The target is a Pseudomonadota protein annotated as polyketide cyclase / dehydrase and lipid transport.

Target sequence: MSSQFPFHREATVRVAAKPEAVFALLDDPQRLGAHMEKPSLMMAGATMKIETDSNKGKALGSVITLKGRVLGMALSVSEKVTDYAPPLRKSWETFGETHLLVVGAYRMGFVLTPDAGSSTLRVWIDYDWPAGRWARLLGKLLGRLYADWCVQRMAIDAVRAF

Starting nanobody, numbered sequentially along the chain: QVQLVESGGGVVQTGDSLMLSCTVSGHTFSTTNVGWFRQTPRKQREFVAAILWLGGDTIYGNSVKGRFTVSRDNAKNMVYLRMNSLKPEDTAVYFCAVLEKGYVINLDESDYDYWGQGTQVTVSS

Folding the sequences together gives this model.
């Protein structure tokens, strides 16, 4: 299933809300991406702006574009929703050229399982080496940190929202 | 390679507080996620709490939320579980565990790679 991506990270948490509520929180890229629009140590001071198509990232095939800068370098990635089954799961994958510092192409998603009025939330990411020789040298160690941050942020934000 | 040693268990009374310690050695502690689990003879190990190295986030099981606090001391390679307002149903063997493979955090015991030998906590009514 993930044979095209050499790296995988994930987080599993319990959320004190039914899958419908958790899905609604996680389905909003503007709400989830708010942490990425602020400078942080994990992002090396970078910020990312989120742009969506007319479906606002809430349908199969919907496109989400993230753009930003770090240390004067432009960062960009476009993602397409590849699985959309509310209230239980959603995933998305990069397409086209990826201009990121520490990771290349990736796919990411979440799965919700009902648990007696609560939910079990699994957040996952599969990712590749960044393009370019210099970027690949940076990416082995820093790519894991980035991937861990992505899944951890989504999982913990869900836990704390309810 | 990775070794975990729990300590601080004992016999206490309902309403008491107790602090457990977990010493983690043989790996880079400052980038290690540590979880606490507990087990009674008739049940699977139950997730109690976890502390994540990245950002210092903490997660608690529903039965202990508001009563237990997990913290870490990177200089000593130690994780602590402070248990307040103890109840007889908190009686269990408490384990610390490290999650290494493919997972940032997991509530299922089957996904943790390294375990301590456990420390007994007994809460008298």

All structures and binding outcomes here come from computation rather than measurement.

What does D57H/G102R do to the starting nanobody?

Prediction: The candidate is a far poorer predicted binder. Originally, D57 in CDR2 forms salt bridges with target R153 and R160, hydrogen-bonds to Q152 and touches I156, while G102 in CDR3 pairs its backbone with target E10. The mutant cannot be placed reliably. Losing an acid beside two arginines is a plausible cost, but either mutation could be responsible.

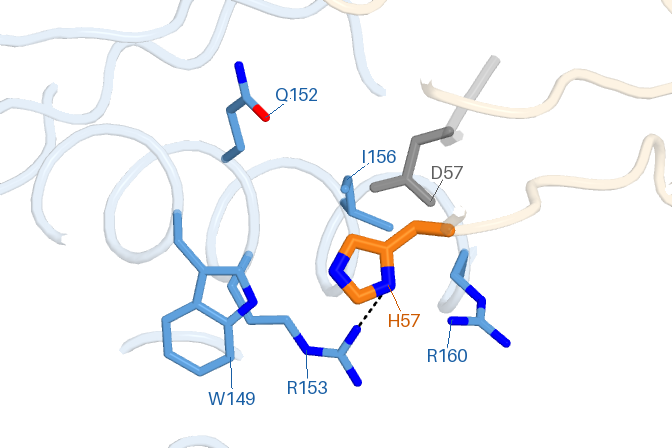
D57H near target Q152, R153 and R160, with the old side chain gray, the new one orange and target residues blue. Only one of the repeated predictions is pictured each time, with dashes for its possible hydrogen bonds; some don't hold up in repeat predictions, and the text doesn't count them.

How does L52Y in CDR2 fare?

Prediction: It is expected to bind much more weakly than the start. L52 rests against target Q152, on a helix, and with tyrosine no dependable binding arrangement emerges. The ring may be too bulky here.

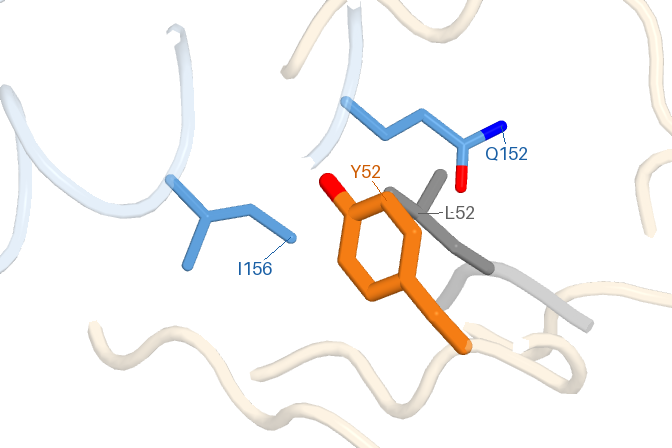
L52Y beside target Q152 and I156.

What about I59F, farther along CDR2?

Prediction: The calculation strongly disfavors it. I59 makes a hydrophobic contact with target I156, whereas the mutant's position is uncertain. Phenylalanine is also hydrophobic, so shape probably matters.

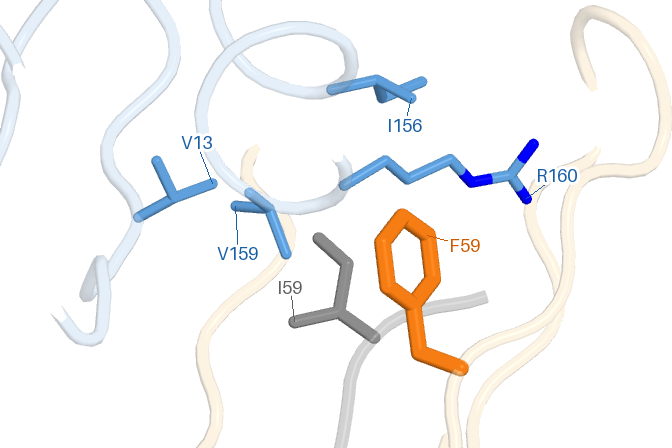
I59F with target V13, I156, V159 and R160.

What happens with L52T/N106L?

Prediction: Binding is much less likely, by the model. In the start, L52 meets target Q152 and N106 in CDR3 only grazes target T12; the new contacts cannot be assigned. Threonine may fill leucine's space poorly, though its effect is not isolated.

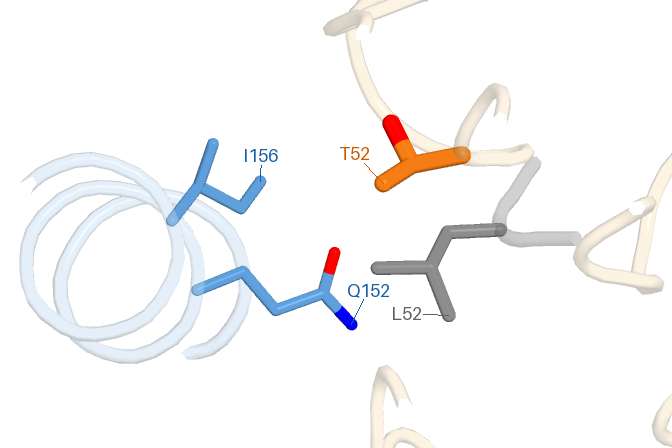
L52T beside target Q152 and I156.

How does the complex respond to L54F/I105H?

Prediction: The pair is predicted to destabilize it greatly. L54 in CDR2 nestles among target M42, D148 and W149, while I105 in CDR3 touches target A11 and pairs backbones with T12. No reliable structure emerges for the mutant. Either ring could disturb a fit suited to an aliphatic side chain.

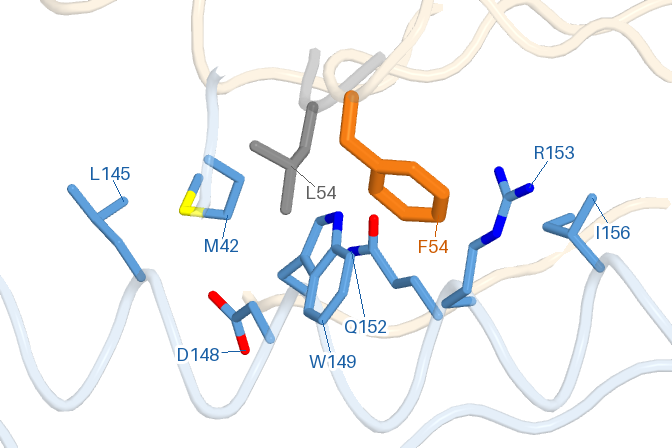
L54F among target M42, D148, W149 and Q152.

And L54P/Y103M?

Prediction: This candidate is predicted to bind far more weakly than the start. L54 also makes a backbone hydrogen bond to target Q152, and Y103 in CDR3 lies against target E10. Proline could distort CDR2 and methionine removes an aromatic ring, but the mutant's placement is too uncertain to show either effect.

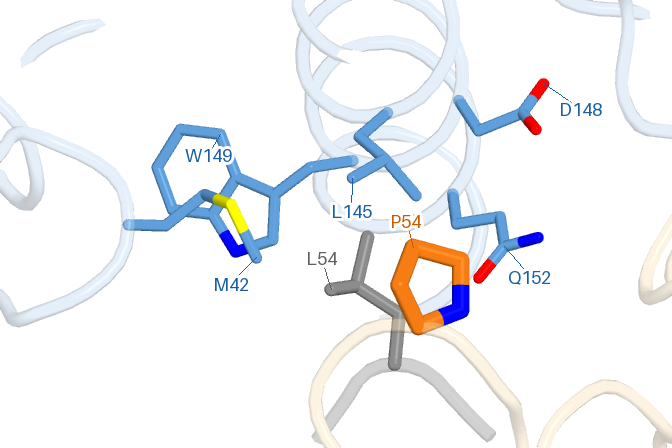
L54P among target M42, D148, W149 and Q152.

What comes of E100G/D108K in CDR3?

Prediction: It is a better predicted binder and becomes the best design so far. Neither position holds a steady target contact before or after, although binder Y103 gains a backbone hydrogen bond to target R9. Direct contacts at the mutated sites do not explain the gain; altered loop flexibility or charge might. Both mutations carry forward.

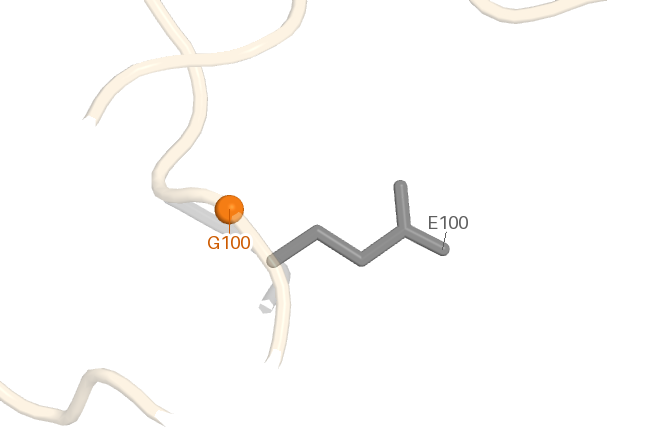
E100G, with no target residue close enough to draw.

What does Y103F do on this background?

Prediction: It is strongly disfavored by the calculation. Y103 contacts target E10 and has the backbone hydrogen bond to R9, while the phenylalanine version finds no trustworthy placement. Only a hydroxyl is removed, suggesting that this polar group matters in these charged surroundings, though the contacts do not establish how.

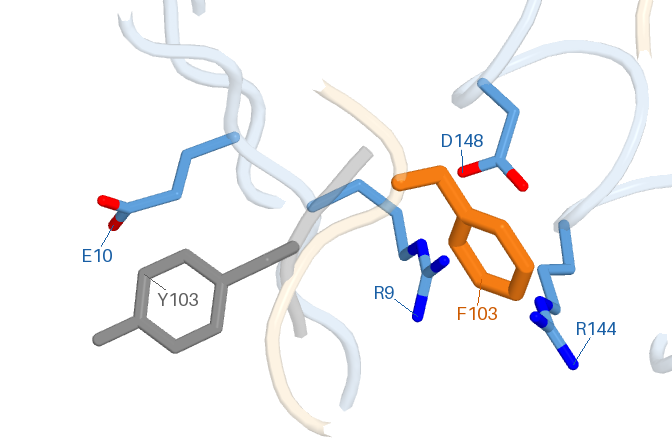
Y103F laid onto the earlier design's pose, with target R9, E10, R144 and D148.

How does D57E compare with the best design so far?

Prediction: Computed binding is about the same, and the mutation is not kept. The longer E57 forms salt bridges with both target R153 and R160, where D57 in this background reaches only R153. It retains contact with target I156 but loses the hydrogen bond to Q152, plausibly an even trade.

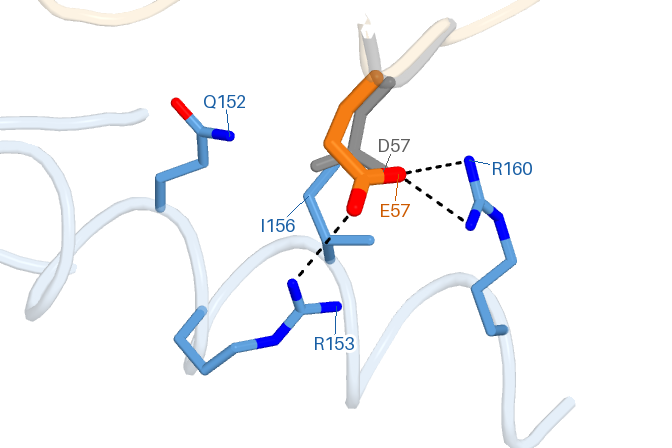
D57E with target Q152, R153, I156 and R160.

What is the effect of L54N?

Prediction: By the model, the nanobody is much less likely to bind. Leucine's contacts with target M42, D148 and W149 give way to an unresolved interface. Asparagine is similar in size but polar, so it probably suits the methionine and tryptophan poorly.

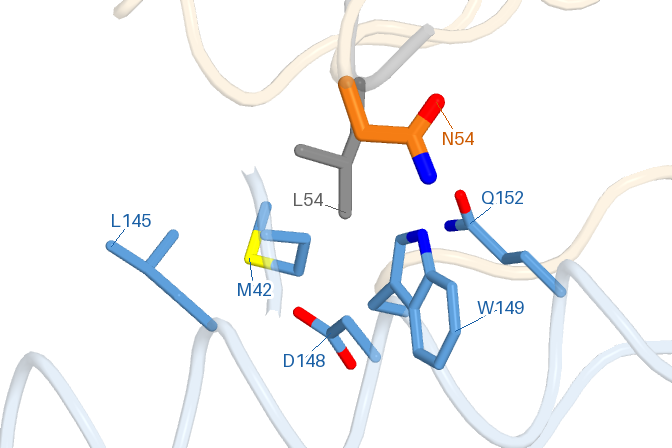
L54N among target M42, D148, W149 and Q152.

Where does G102R/V104L in CDR3 lead?

Prediction: It is predicted to bind more weakly. G102 and V104 both pair backbones with target E10, on a strand, and V104 also touches target D148, V151 and Q152. Afterward, R102 merely brushes target T12, while L104 pairs with T12 and contacts A11 and Q152, suggesting that the loop slides along the strand. Binder L54, D57 and Y103 also lose their respective contacts with target M42, I156 and R9. Neither mutation can be blamed alone.

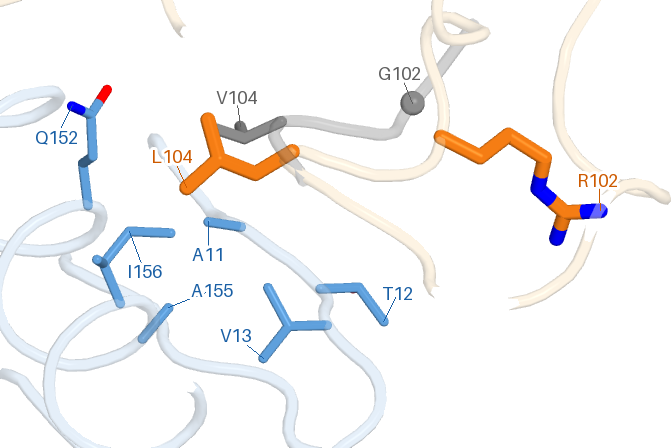
G102R/V104L, with the old binder laid onto the new pose, near target A11, T12 and Q152.

What does W53Y in CDR2 change?

Prediction: It is predicted to stabilize the complex and joins the best design so far. W53 leans on target L145. Y53 keeps that contact and adds packing and a hydrogen bond with target D148, while T31 in CDR1 gains a backbone hydrogen bond to target R144. Tyrosine seems to suit this mixed surface, offering a ring to the leucine and a hydroxyl to the acid.

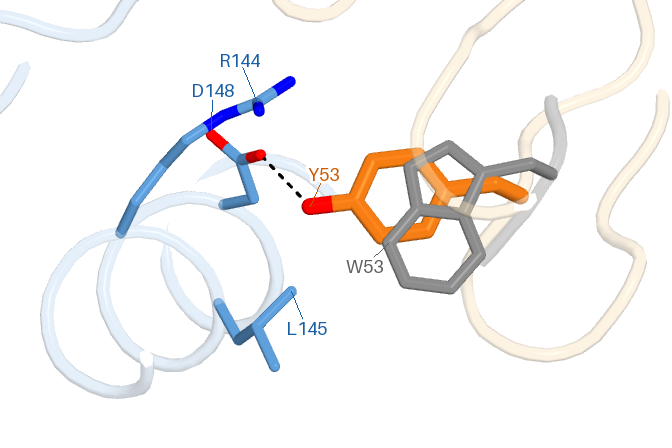
W53Y with target R144, L145 and D148.

How does D57E/N106S fare from here?

Prediction: It is predicted to bind more tightly, and both mutations are kept. D57 here contacts target Q152, R153, I156 and R160, while E57 retains only the R160 salt bridge. S106, like N106, just skims target T12. Binder V104 gains contact with target R9, and binder I105 with target V13, but binder Y103 loses its bond to R9. These mixed changes do not clearly explain the gain. Since D57E alone is neutral in an earlier background, the benefit could reflect N106S, the pairing or the new context.

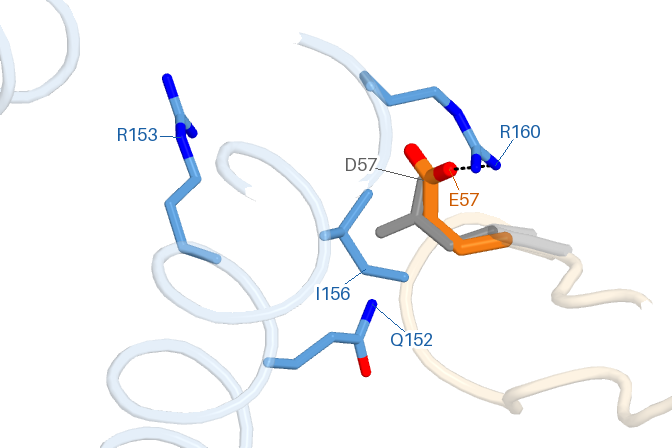
D57E near target Q152, R153, I156 and R160.

What follows from V104I?

Prediction: Modelled binding is essentially unchanged, so valine stays. Both side chains touch target R9, E10, D148 and V151, and backbone pairing with E10 persists. Binder I59 gains contact with target V159 as binder I105 loses target V13. Isoleucine shares valine's beta branching, which may preserve the strand geometry.

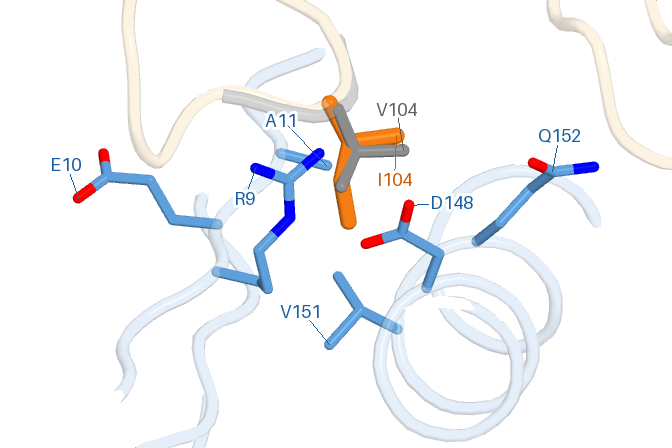
V104I with target R9, E10, D148 and V151.

And what of Y53N/Y103S?

Prediction: This is a much poorer predicted binder. N53 loses tyrosine's contacts with target L145 and D148, and S103 only grazes target R9 and E10, where Y103 rests against E10. Binder T31 loses its bond to target R144, although binder I59 gains target V159. Removing two rings probably leaves the interface underfilled, with each one's share unknown.

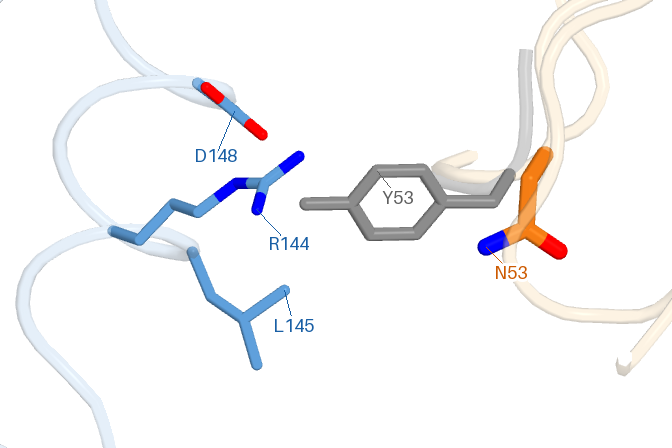
Y53N with target R144, L145 and D148.

The best design overall carries W53Y/D57E/E100G/N106S/D108K. It is a far better predicted binder than the start, with a confidently modelled interface.

Final sequence: QVQLVESGGGVVQTGDSLMLSCTVSGHTFSTTNVGWFRQTPRKQREFVAAILYLGGETIYGNSVKGRFTVSRDNAKNMVYLRMNSLKPEDTAVYFCAVLGKGYVISLKESDYDYWGQGTQVTVSS

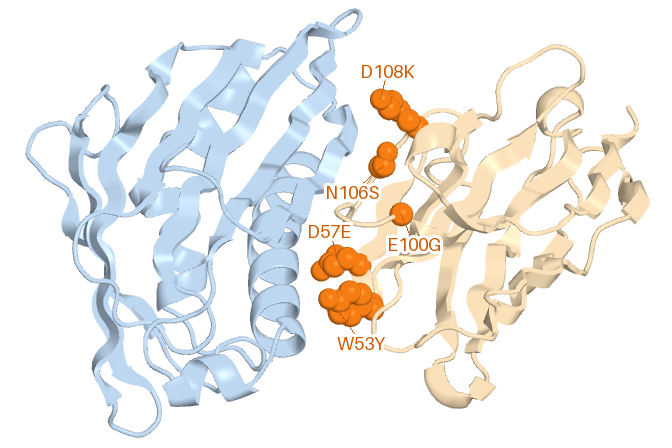
The final complex, with the target pale blue, the binder pale orange and side chains that differ from the start as orange spheres.

The predictions favor a binder that holds the target's helix with CDR2 and its strand with CDR3. On the helix, they favor binder Y53 against target L145 and D148, binder L54 against target M42 and W149, and an acid at binder position 57 facing target R160. Aliphatic L52 and I59 on the binder cover target Q152 and I156.

Along the strand, binder G102, V104 and I105 pair backbones with target E10 and T12, and binder L107 covers target V13 and R14. The calculation prefers tyrosine at 103 and accepts valine or isoleucine at 104. E100G/D108K and D57E/N106S are supported as pairs.

The clearest changes to avoid are aromatic rings at binder positions 52 and 59, a polar residue at 54 and loss of the Y103 hydroxyl. Arginine at 102 is also suspect, though it appears only alongside other mutations.